# Design review: a minibinder for TsaE

The target was the tRNA threonylcarbamoyladenosine biosynthesis protein TsaE from Coriobacteriia.

Target sequence: MANGLTYARKTDSTESTKQLAETLAPYLHPGDVVVLSGDLGAGKTQFVQGVAAGLGVSAQVTSPTFNILLEYHDGRIPLYHFDLYRLDDADELENTGYYDVIDADGVSFIEWGEKFPGALPYGYLEVRILVTPEGGRRIIAHALGNRARQLLTVWANDSKARLSKTTANAGGFILPGGAPMTTGSISPIRVEDAGVSAGETASDTDGDAGRTSTDA

Starting binder sequence: MNFINAQLSASQSPERKAEINRKLQAKAKEGQRRGLSNREIAEQVGILGEQLNDDGAVLLPFEGMEDFR

Modelled complex:
């Protein structure tokens, strides 16, 4: 029996998003695929940087927008980082090496992978990253297939424990001389990276979920 | 679509968890009445769950539902 599985959470900053992504790394197996969606400037590349740190990649992870594919082989398992933004046609994927590495010996992180849904494997984890009006992020993950459900389950449970402990310490008893802990710093989103799509905060209303809901 | 209780912060009382899950179930039924896809429903319920849960995170299993394709 197939079961849908969704994980939703907020992060306060790009650094918190990297920390969340880092908690995913220990659970990744060869052949895992993660599709990253969200507007320009939402933090997809920073998410991959967090995973890469957790895998022990020493090289600097950069955006593969122009290269289409960047590979990192110095961590626990190979990391294949795609950005499909510049591709106009799914037929172009064949020339990028996509079909050589997907579901193979490492993990694939695919920015803009939702552009070509017919090219995605049967099973993958989809992670949407949305900018909140407060400058943080909303992370929404959907598991597709049995392996992705297993991955999402362990990730969600681990990340809640680790990040909740950090939040609980910040919200616990504070001695008179101690200010509440500030969690990380927020890097400004580049205006050009935030484009017109990032300006769609109009869809981010307080009452979106509660307009006709019954509180029973 | 069958909603299985959300996994919520362990620090919250059983009564608060039950209240949150009732609200999440109501949100899912509202989405079904509006004709939203199962994926859209899961996202809206997820956003509501993270807003209501103390640690800002929620894991939502849906029984008897195929993958969100």
């Amino acid at each position: 029996m197939a079961n849908g599985l969704t994980y939703a959470r907020k992060t306060d900053s790009t650094e918190s998003t990297k920390q969340l992504a880092e908690t995913l790394a220990p659970y990744l197996h060869p052949g895992d695929v993660v599709v990253l969606s969200g507007d320009l400037g939402a933090g997809k590349t920073q998410f991959v940087q967090g995973v890469a740190a957790g895998l022990g990649v020493s090289a600097q992870v950069t955006s593969p927008t122009f290269n289409i594919l960047l590979e990192y082989h110095d961590g626990r398992i190979p990391l294949y980082h795609f950005d499909l933004y510049r591709l106009d046609d799914a037929d172009e994927l064949e020339n990028t090496g996509y079909y050589d590495v997907i579901d193979a010996d490492g993990v694939s992180f695919i920015e803009w992978g939702e552009k070509f849904p017919g090219a995605l494997p049967y099973g993958y984890l989809e992670v949407r990253i949305l900018v909140t009006p407060e400058g943080g992020r909303r992370i929404i993950a959907h598991a597709l297939g049995n392996r992705a459900r297993q991955l999402l389950t362990v990730w969600a449970n681990d990340s809640k424990a680790r990040l909740s402990k950090t939040t609980a310490n910040a919200g616990g008893f504070i001695l008179p001389g101690g200010a509440p802990m500030t969690t990380g710093s927020i890097s400004p989103i580049r205006v050009e990276d935030a484009g017109v799509s990032a300006g769609e905060t109009a869809s981010d209303t307080d009452g979106d979920a509660g307009r006709t809901s019954t509180d029973a | 679509m069958n909603f299985i209780n959300a996994q919520l912060s362990a620090s919250q009382s059983p009564e608060r968890k039950a209240e949150i899950n009732r609200k999440l179930q109501a949100k899912a039924k509202e989405g079904q009445r509006r004709g939203l896809s199962n994926r859209e429903i899961a996202e809206q319920v997820g956003i509501l769950g993270e807003q209501l849960n103390d640690d800002g995170a929620v894991l939502l299993p849906f029984e008897g539902m195929e993958d969100f394709r």

All structures and binding effects described here were computed, not measured.

## The first strand and the C-terminal tail

N5K+Q7R+A10E was predicted to impair binding severely relative to the starting design, which remained the template. Gln7, in the binder's first strand, had made a backbone hydrogen bond to target Lys160, while binder Asn5 and Ala10 had no lasting partners. The candidate could not be placed reliably on the target, leaving the cause open.

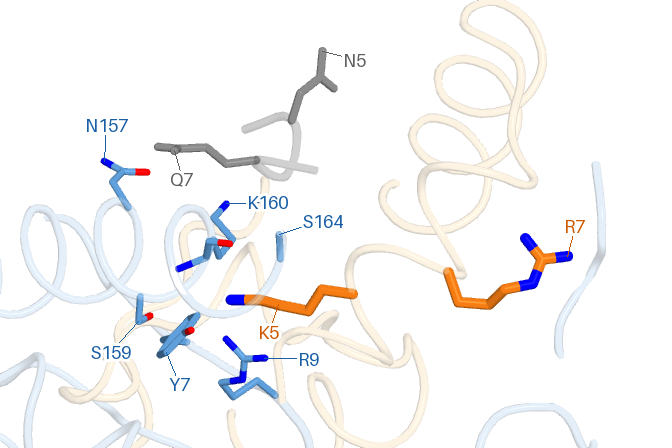
Q7R and N5K are overlaid on the template's pose near target Asn157 and Lys160, with old side chains gray, new ones orange and target residues blue. The close-ups each come from a single predicted structure, whose polar contacts are dashed; the text goes by what most predictions agree on, which may be fewer bonds.

Q7K+G64E+M65L was predicted to impair binding and was dropped. In the binder's tail, Gly64 had hydrogen-bonded through its backbone to target Asn3, and Met65 had paired with the backbone of target Gly4. Both bonds disappeared, and binder Lys7 only grazed target Lys160. Losing glycine's flexibility may have hindered the tail, although no change was tested alone.

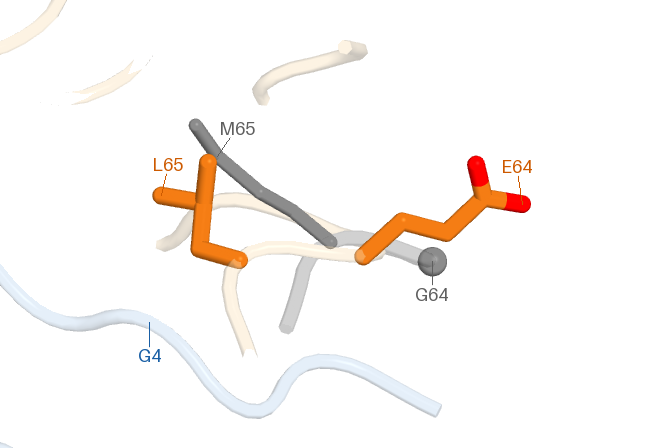
M65L and G64E are shown beside target Gly4, with the old binder overlaid on the new pose.

For Q7M+D67R+R69M, the prediction was greatly impaired binding, and the template stood. Binder Asp67 and Arg69 had rested against target Leu144 and hydrogen-bonded to the backbones of target Gly145 and Tyr122, respectively. Reversing one charge and removing the other may have released the tail, but there was no dependable model to confirm this.

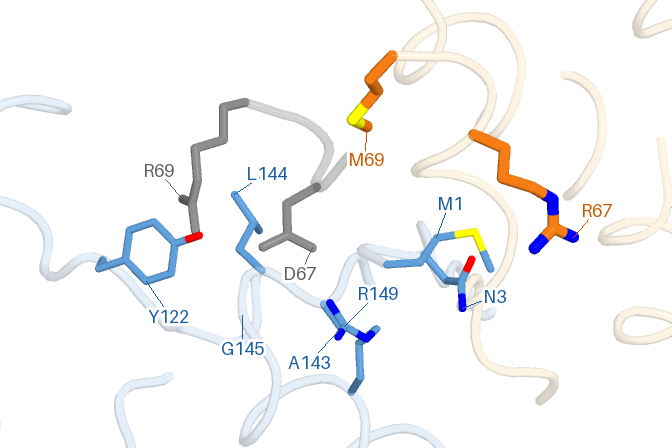
D67R and R69M are overlaid on the template's pose near target Tyr122, Leu144 and Gly145.

## Around the target's Tyr7

N21L+G56H+A57E was predicted to improve binding and became the template. At the start of the binder's second strand, Ala57 had lain against target Tyr7, Arg9 and Lys160. In a shifted pose, Glu57 still met Tyr7 and Arg9, adding a hydrogen bond to that tyrosine and a salt bridge to target Arg162. Binder His56 kept the backbone pairing with target Lys10, and position 21, in the first helix, stayed out of the interface. An acid among basic target residues was the likeliest source of the gain, though it was not isolated.

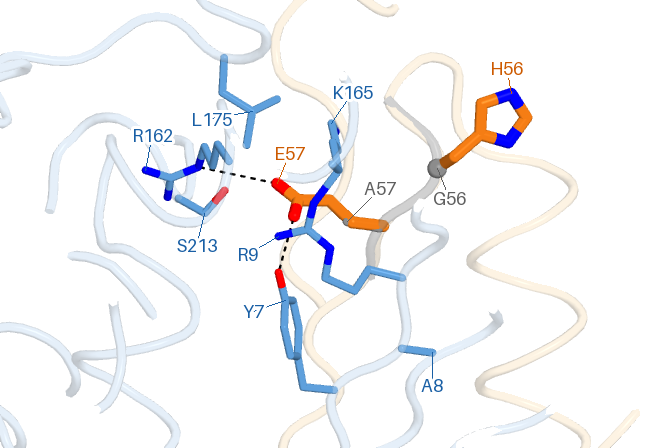
A57E and G56H appear near target Tyr7, Arg9 and Arg162, with the old binder overlaid on the new pose.

Adding Q7R+A10E+M65F was predicted to improve binding, and all three changes were carried forward. Binder Gln7 had only brushed target Asn157, whereas the longer Arg7 hydrogen-bonded to it and to the backbone of target Ala156, despite the like charge of target Arg162 nearby. Binder Glu10 had no regular partner, and Phe65 lost methionine's backbone bond to target Asn3. As the pose adjusted, binder Asp55 and Glu57 gained salt bridges to target Lys165. Q7R and A10E had also been in the first candidate, so that result may have reflected N5K, the older template or the absence of M65F.

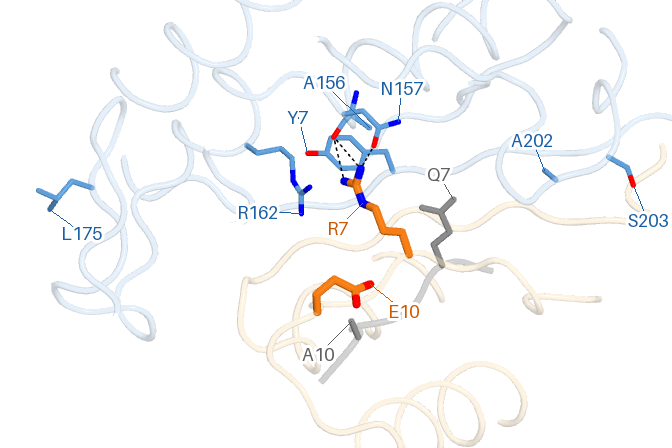
Q7R and A10E are shown with target Ala156, Asn157, Arg162 and Leu175.

## The second helix and the paired strand

I47Q+L59F+E66K was predicted to impair binding sharply and was set aside. Ile47, in the binder's second helix, had covered target Arg138 and Ile140, but the polar glutamine kept only Arg138. Binder Phe59 retained leucine's contacts with target Leu5, Tyr7 and Ala156 and also reached Thr153, while binder Lys66 skimmed target Asn3. Lost hydrophobic packing or the ring's bulk could have been responsible.

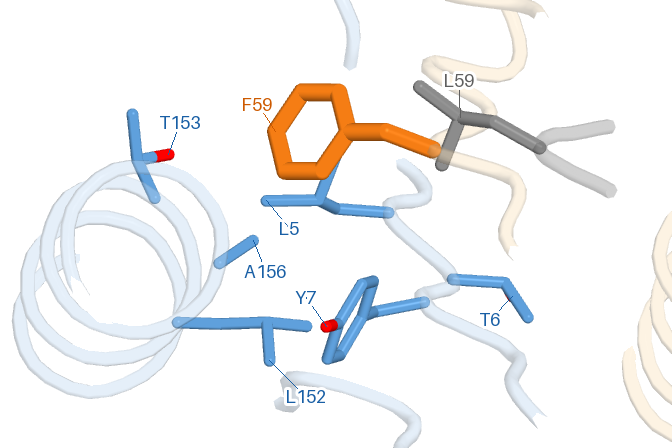
L59F is shown among target Leu5, Tyr7, Thr153 and Ala156.

R7Q+I47V+F62N was predicted to impair binding heavily and was not kept. Binder Gln7 gave up arginine's hydrogen bonds, and the shorter Val47 no longer reached target Ile140. Binder Asn62 preserved the backbone pairing with target Gly4 but replaced packing against target Thr6 with a hydrogen bond. The repeated loss of Ile140 suggested that binder position 47 needed reach as well as hydrophobicity.

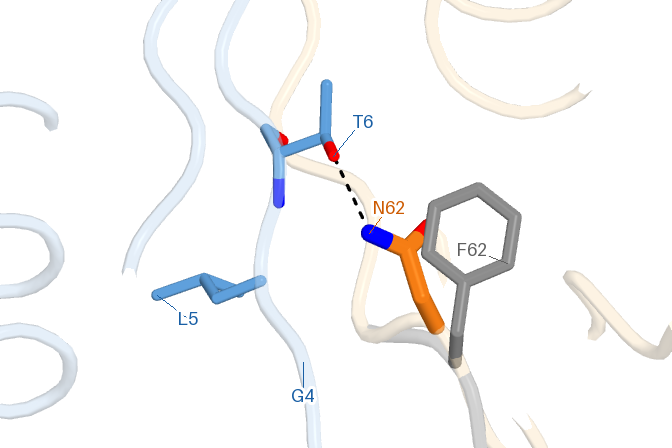
F62N is shown beside target Gly4, Leu5 and Thr6.

With E57Q+L59N+F65Y, binding was predicted to be badly impaired, leaving the template unchanged. The changes neutralized binder Glu57, the partner of target Arg162 and Lys165, and put an amide where binder Leu59 had met target Leu5, Tyr7 and Ala156. Either seemed costlier than altering the binder's lightly engaged Phe65, but no trustworthy complex emerged.

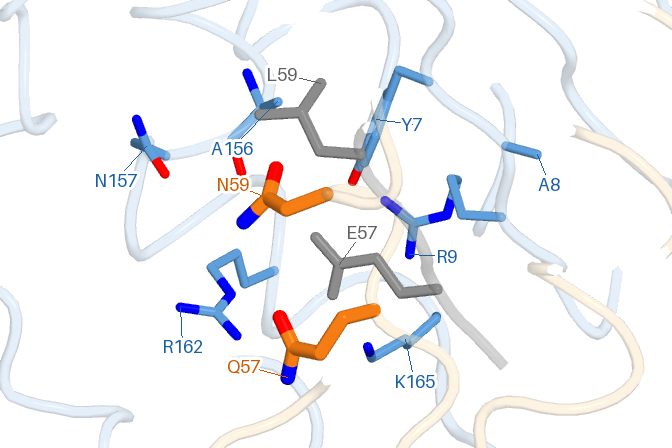
E57Q and L59N are overlaid on the template's pose near target Tyr7, Ala156, Arg162 and Lys165.

E43Y+L60H+F65Y was predicted to impair binding greatly and was discarded. Binder Glu43 had formed a salt bridge with target Arg128 while lying across Ile140, and tyrosine could not supply that charge. Binder Leu60 had paired with target Thr6 through its backbone. The candidate's placement was too uncertain to show what histidine did there.

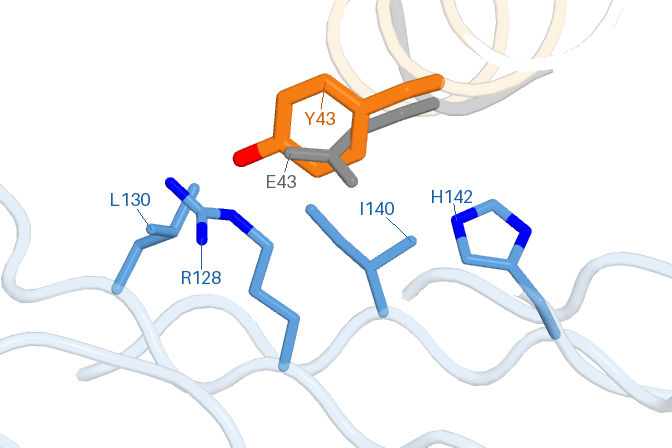
E43Y is overlaid on the template's pose near target Arg128, Ile140 and His142.

A large impairment of binding was predicted for A42Q+E57D+E63L, which was not adopted. The shorter binder Asp57 kept its hydrogen bond to target Tyr7 but paired with Lys160 instead of Arg162 and Lys165. Binder Gln42 gained a hydrogen bond to target Thr6, and Leu63 had no stable contact. The pose moved, parting binder Arg7 from the backbone of target Ala156 and binder Glu43 from target Ile140. These indirect losses may have outweighed the new bond.

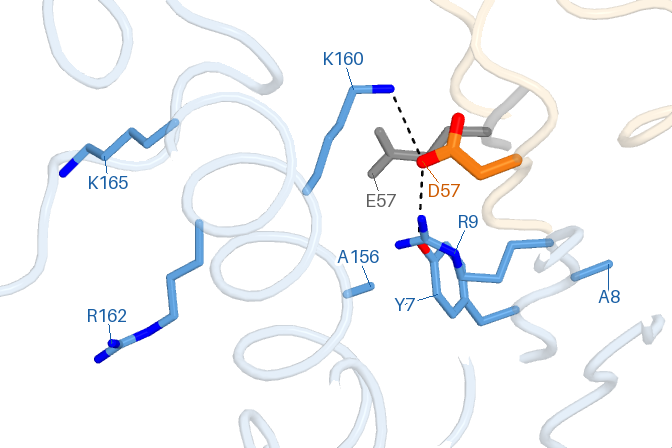
E57D is shown with target Tyr7, Lys160, Arg162 and Lys165.

E57K+L60Q+P61N was predicted to impair binding severely, so the template held. Binder Lys57 put a positive charge where glutamate had engaged basic target residues, making repulsion a plausible cause. Binder Pro61 had leaned on target Leu5, and Leu60 had paired with target Thr6. Without a credible bound structure, the effects of replacing them remained unknown.

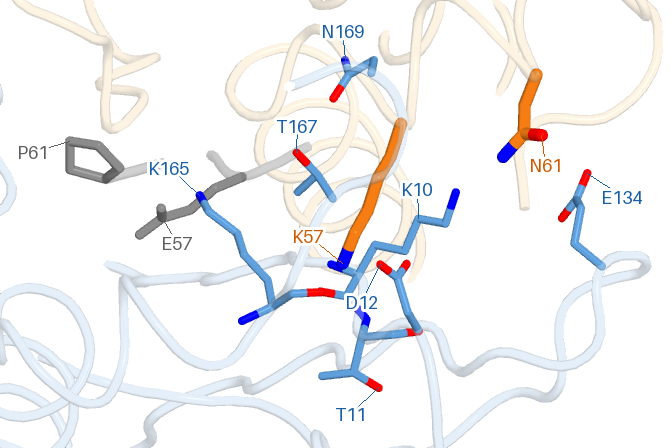
E57K and P61N are overlaid on the template's pose, with target Lys10, Asp12 and Lys165 drawn.

## The strand ends and adjoining loops

P61S alone was predicted to improve binding and gave the new template. Serine gave up proline's packing against target Leu5 and only lightly met target Asn3, Gly4 and Val191. The new contacts lay in the tail, where binder Asp67 paired with the backbone of target Ala2, settled against Leu144 and hydrogen-bonded to the Gly145 backbone. Removing proline's backbone constraint may have let the tail seat better, even though some contacts, including binder Phe62 against target Thr6, were lost.

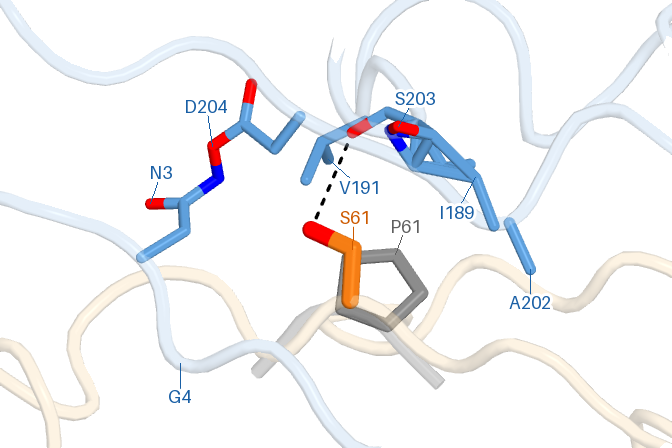
P61S is shown near target Asn3, Gly4 and Val191.

The single change L8Y was predicted to impair binding and was left out. Leu8, in a binder loop, had no persistent target contact, and tyrosine merely grazed target Lys160 and Pro188. A shift in pose cost binder Val58 its packing against target Ala8, but the local contacts did not explain the result.

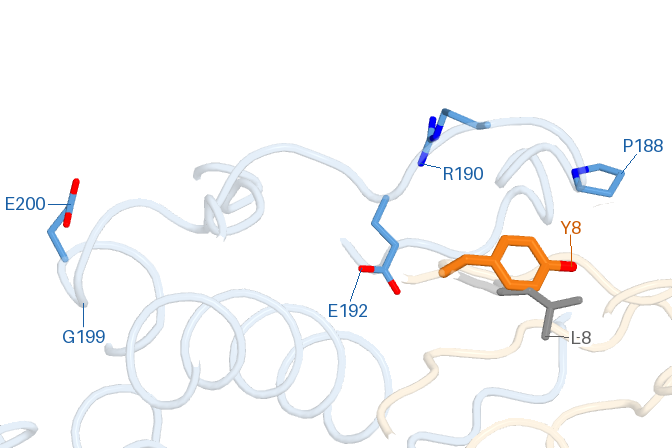
L8Y is shown with target Pro188, Arg190 and Glu192.

N5S+R7P+L60F was predicted to impair binding strongly and was rejected. Binder Pro7 lost arginine's hydrogen bonds to target Ala156 and Asn157, and Ser5 had no partner. Binder Phe60 added packing against target Thr6, but the binder took a different pose. Proline, which lacks a backbone NH, may also have disrupted the first strand.

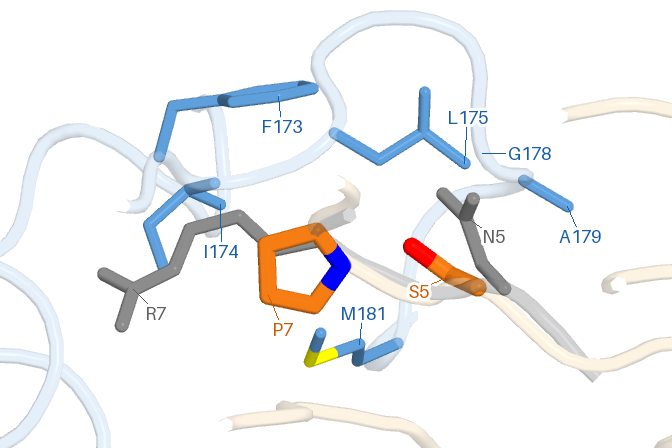
R7P and N5S appear with target Phe173, Ile174 and Leu175, with the old binder overlaid on the new pose.

## Side chains on the target's sheet

Binding was predicted to be greatly impaired by N5H+I47Q+L59S, and the template was retained. Binder Asn5 had only brushed target Val191, whereas binder Ile47 had covered target Arg138 and Ile140, and binder Leu59 had met target Leu5, Tyr7 and Ala156. Making both hydrophobic positions polar probably removed useful packing, though the complex could not be modelled with confidence.

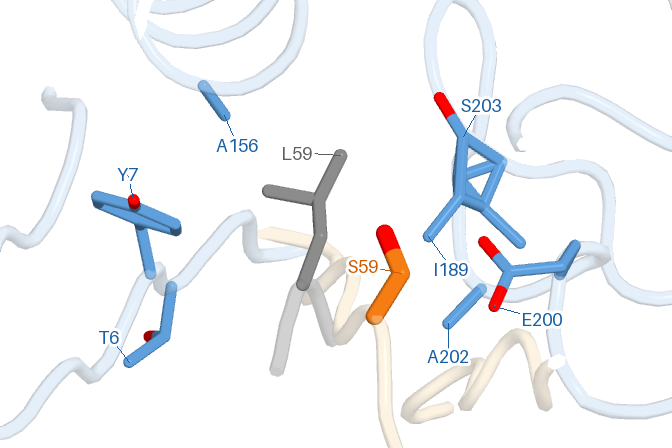
L59S is overlaid on the template's pose near target Thr6, Tyr7 and Ala156.

R7L+E50D+S61H was predicted to impair binding by a wide margin and was dropped. Binder Leu7 traded hydrogen bonds for contact with target Ile186. In the binder's second helix, Asp50 kept the salt bridge to target Arg138 but no longer reached target Lys10. Binder His61 restored packing against target Leu5, while binder Asp67 lost its pairing with target Ala2. As with P61S, seating the tail seemed to matter more than touching Leu5, although the other changes clouded the comparison.

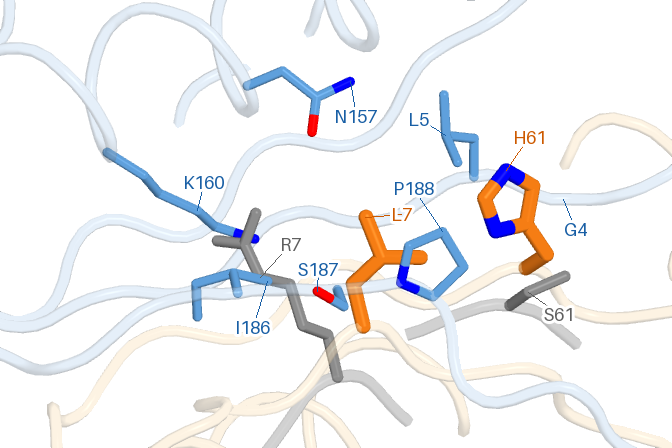
R7L and S61H are shown with target Leu5, Asn157 and Ile186.

I47E+V58F+L59F was predicted to impair binding drastically and was not carried forward. Binder Glu47 offered a charge to target Arg138 but replaced a hydrophobic partner of target Ile140. Adjacent rings at binder positions 58 and 59 might have crowded the strand where it had met target Ala8 and Tyr7. No reliable pose was available to test either idea.

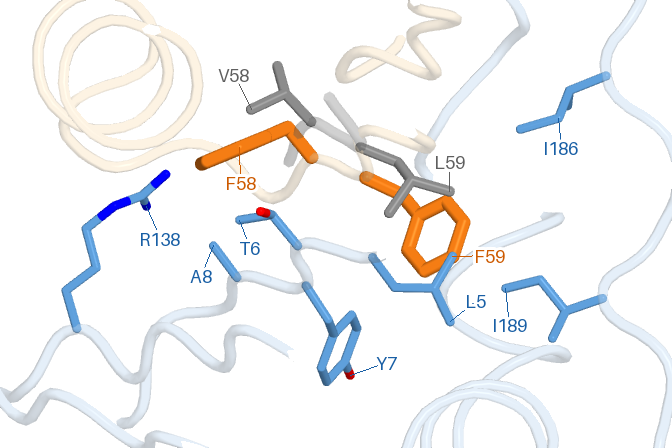
L59F and V58F are overlaid on the template's pose near target Leu5, Tyr7, Ala8 and Arg138.

## The whole interface

The best design carried Q7R+A10E+N21L+G56H+A57E+P61S+M65F. It was predicted to bind far better than the start, with a confidently modelled interface.

Final binder sequence: MNFINARLSESQSPERKAEILRKLQAKAKEGQRRGLSNREIAEQVGILGEQLNDDHEVLLSFEGFEDFR

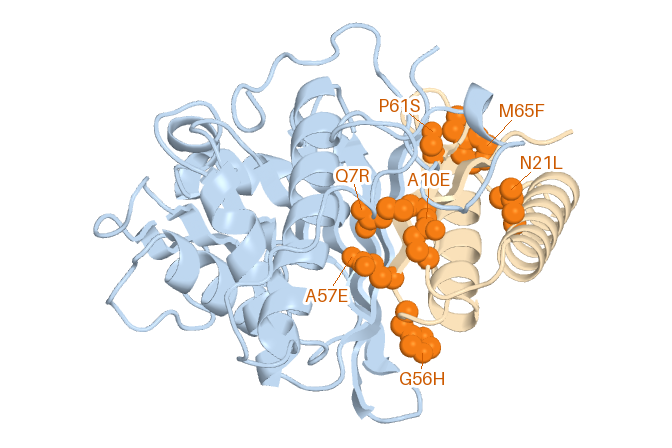
The final complex is shown with the target pale blue, the binder pale orange and the side chains that differ from the start as orange spheres.

The predictions favored a binder that extended the target's sheet, pairing the backbones of binder residues 56, 58, 60 and 62 with target Lys10, Ala8, Thr6 and Gly4. Along that binder strand, they favored leucine at 59 against target Leu5, Tyr7 and Ala156, and glutamate at 57, which hydrogen-bonded to target Tyr7 and ended up salt-bridged to target Arg9 and Lys160. On the second helix, binder Arg39, Glu43 and Glu50 complemented target Glu126, Arg128 and Arg138, while binder Ile47 covered target Ile140.

At the edges, they favored binder Arg7 donating hydrogen bonds to target Ala156 and Asn157, and serine over proline at binder position 61, with the tail lying on target Ala2, Tyr122 and Leu144. Only P61S was shown to help by itself, and the other preferences were inferred from contacts and grouped changes. With that caution, the predictions argued against shortening, neutralizing or reversing binder Glu57, polar or aromatic replacements for Leu59, smaller or polar replacements for Ile47, and giving up the hydrogen bonds of Arg7 or the tail.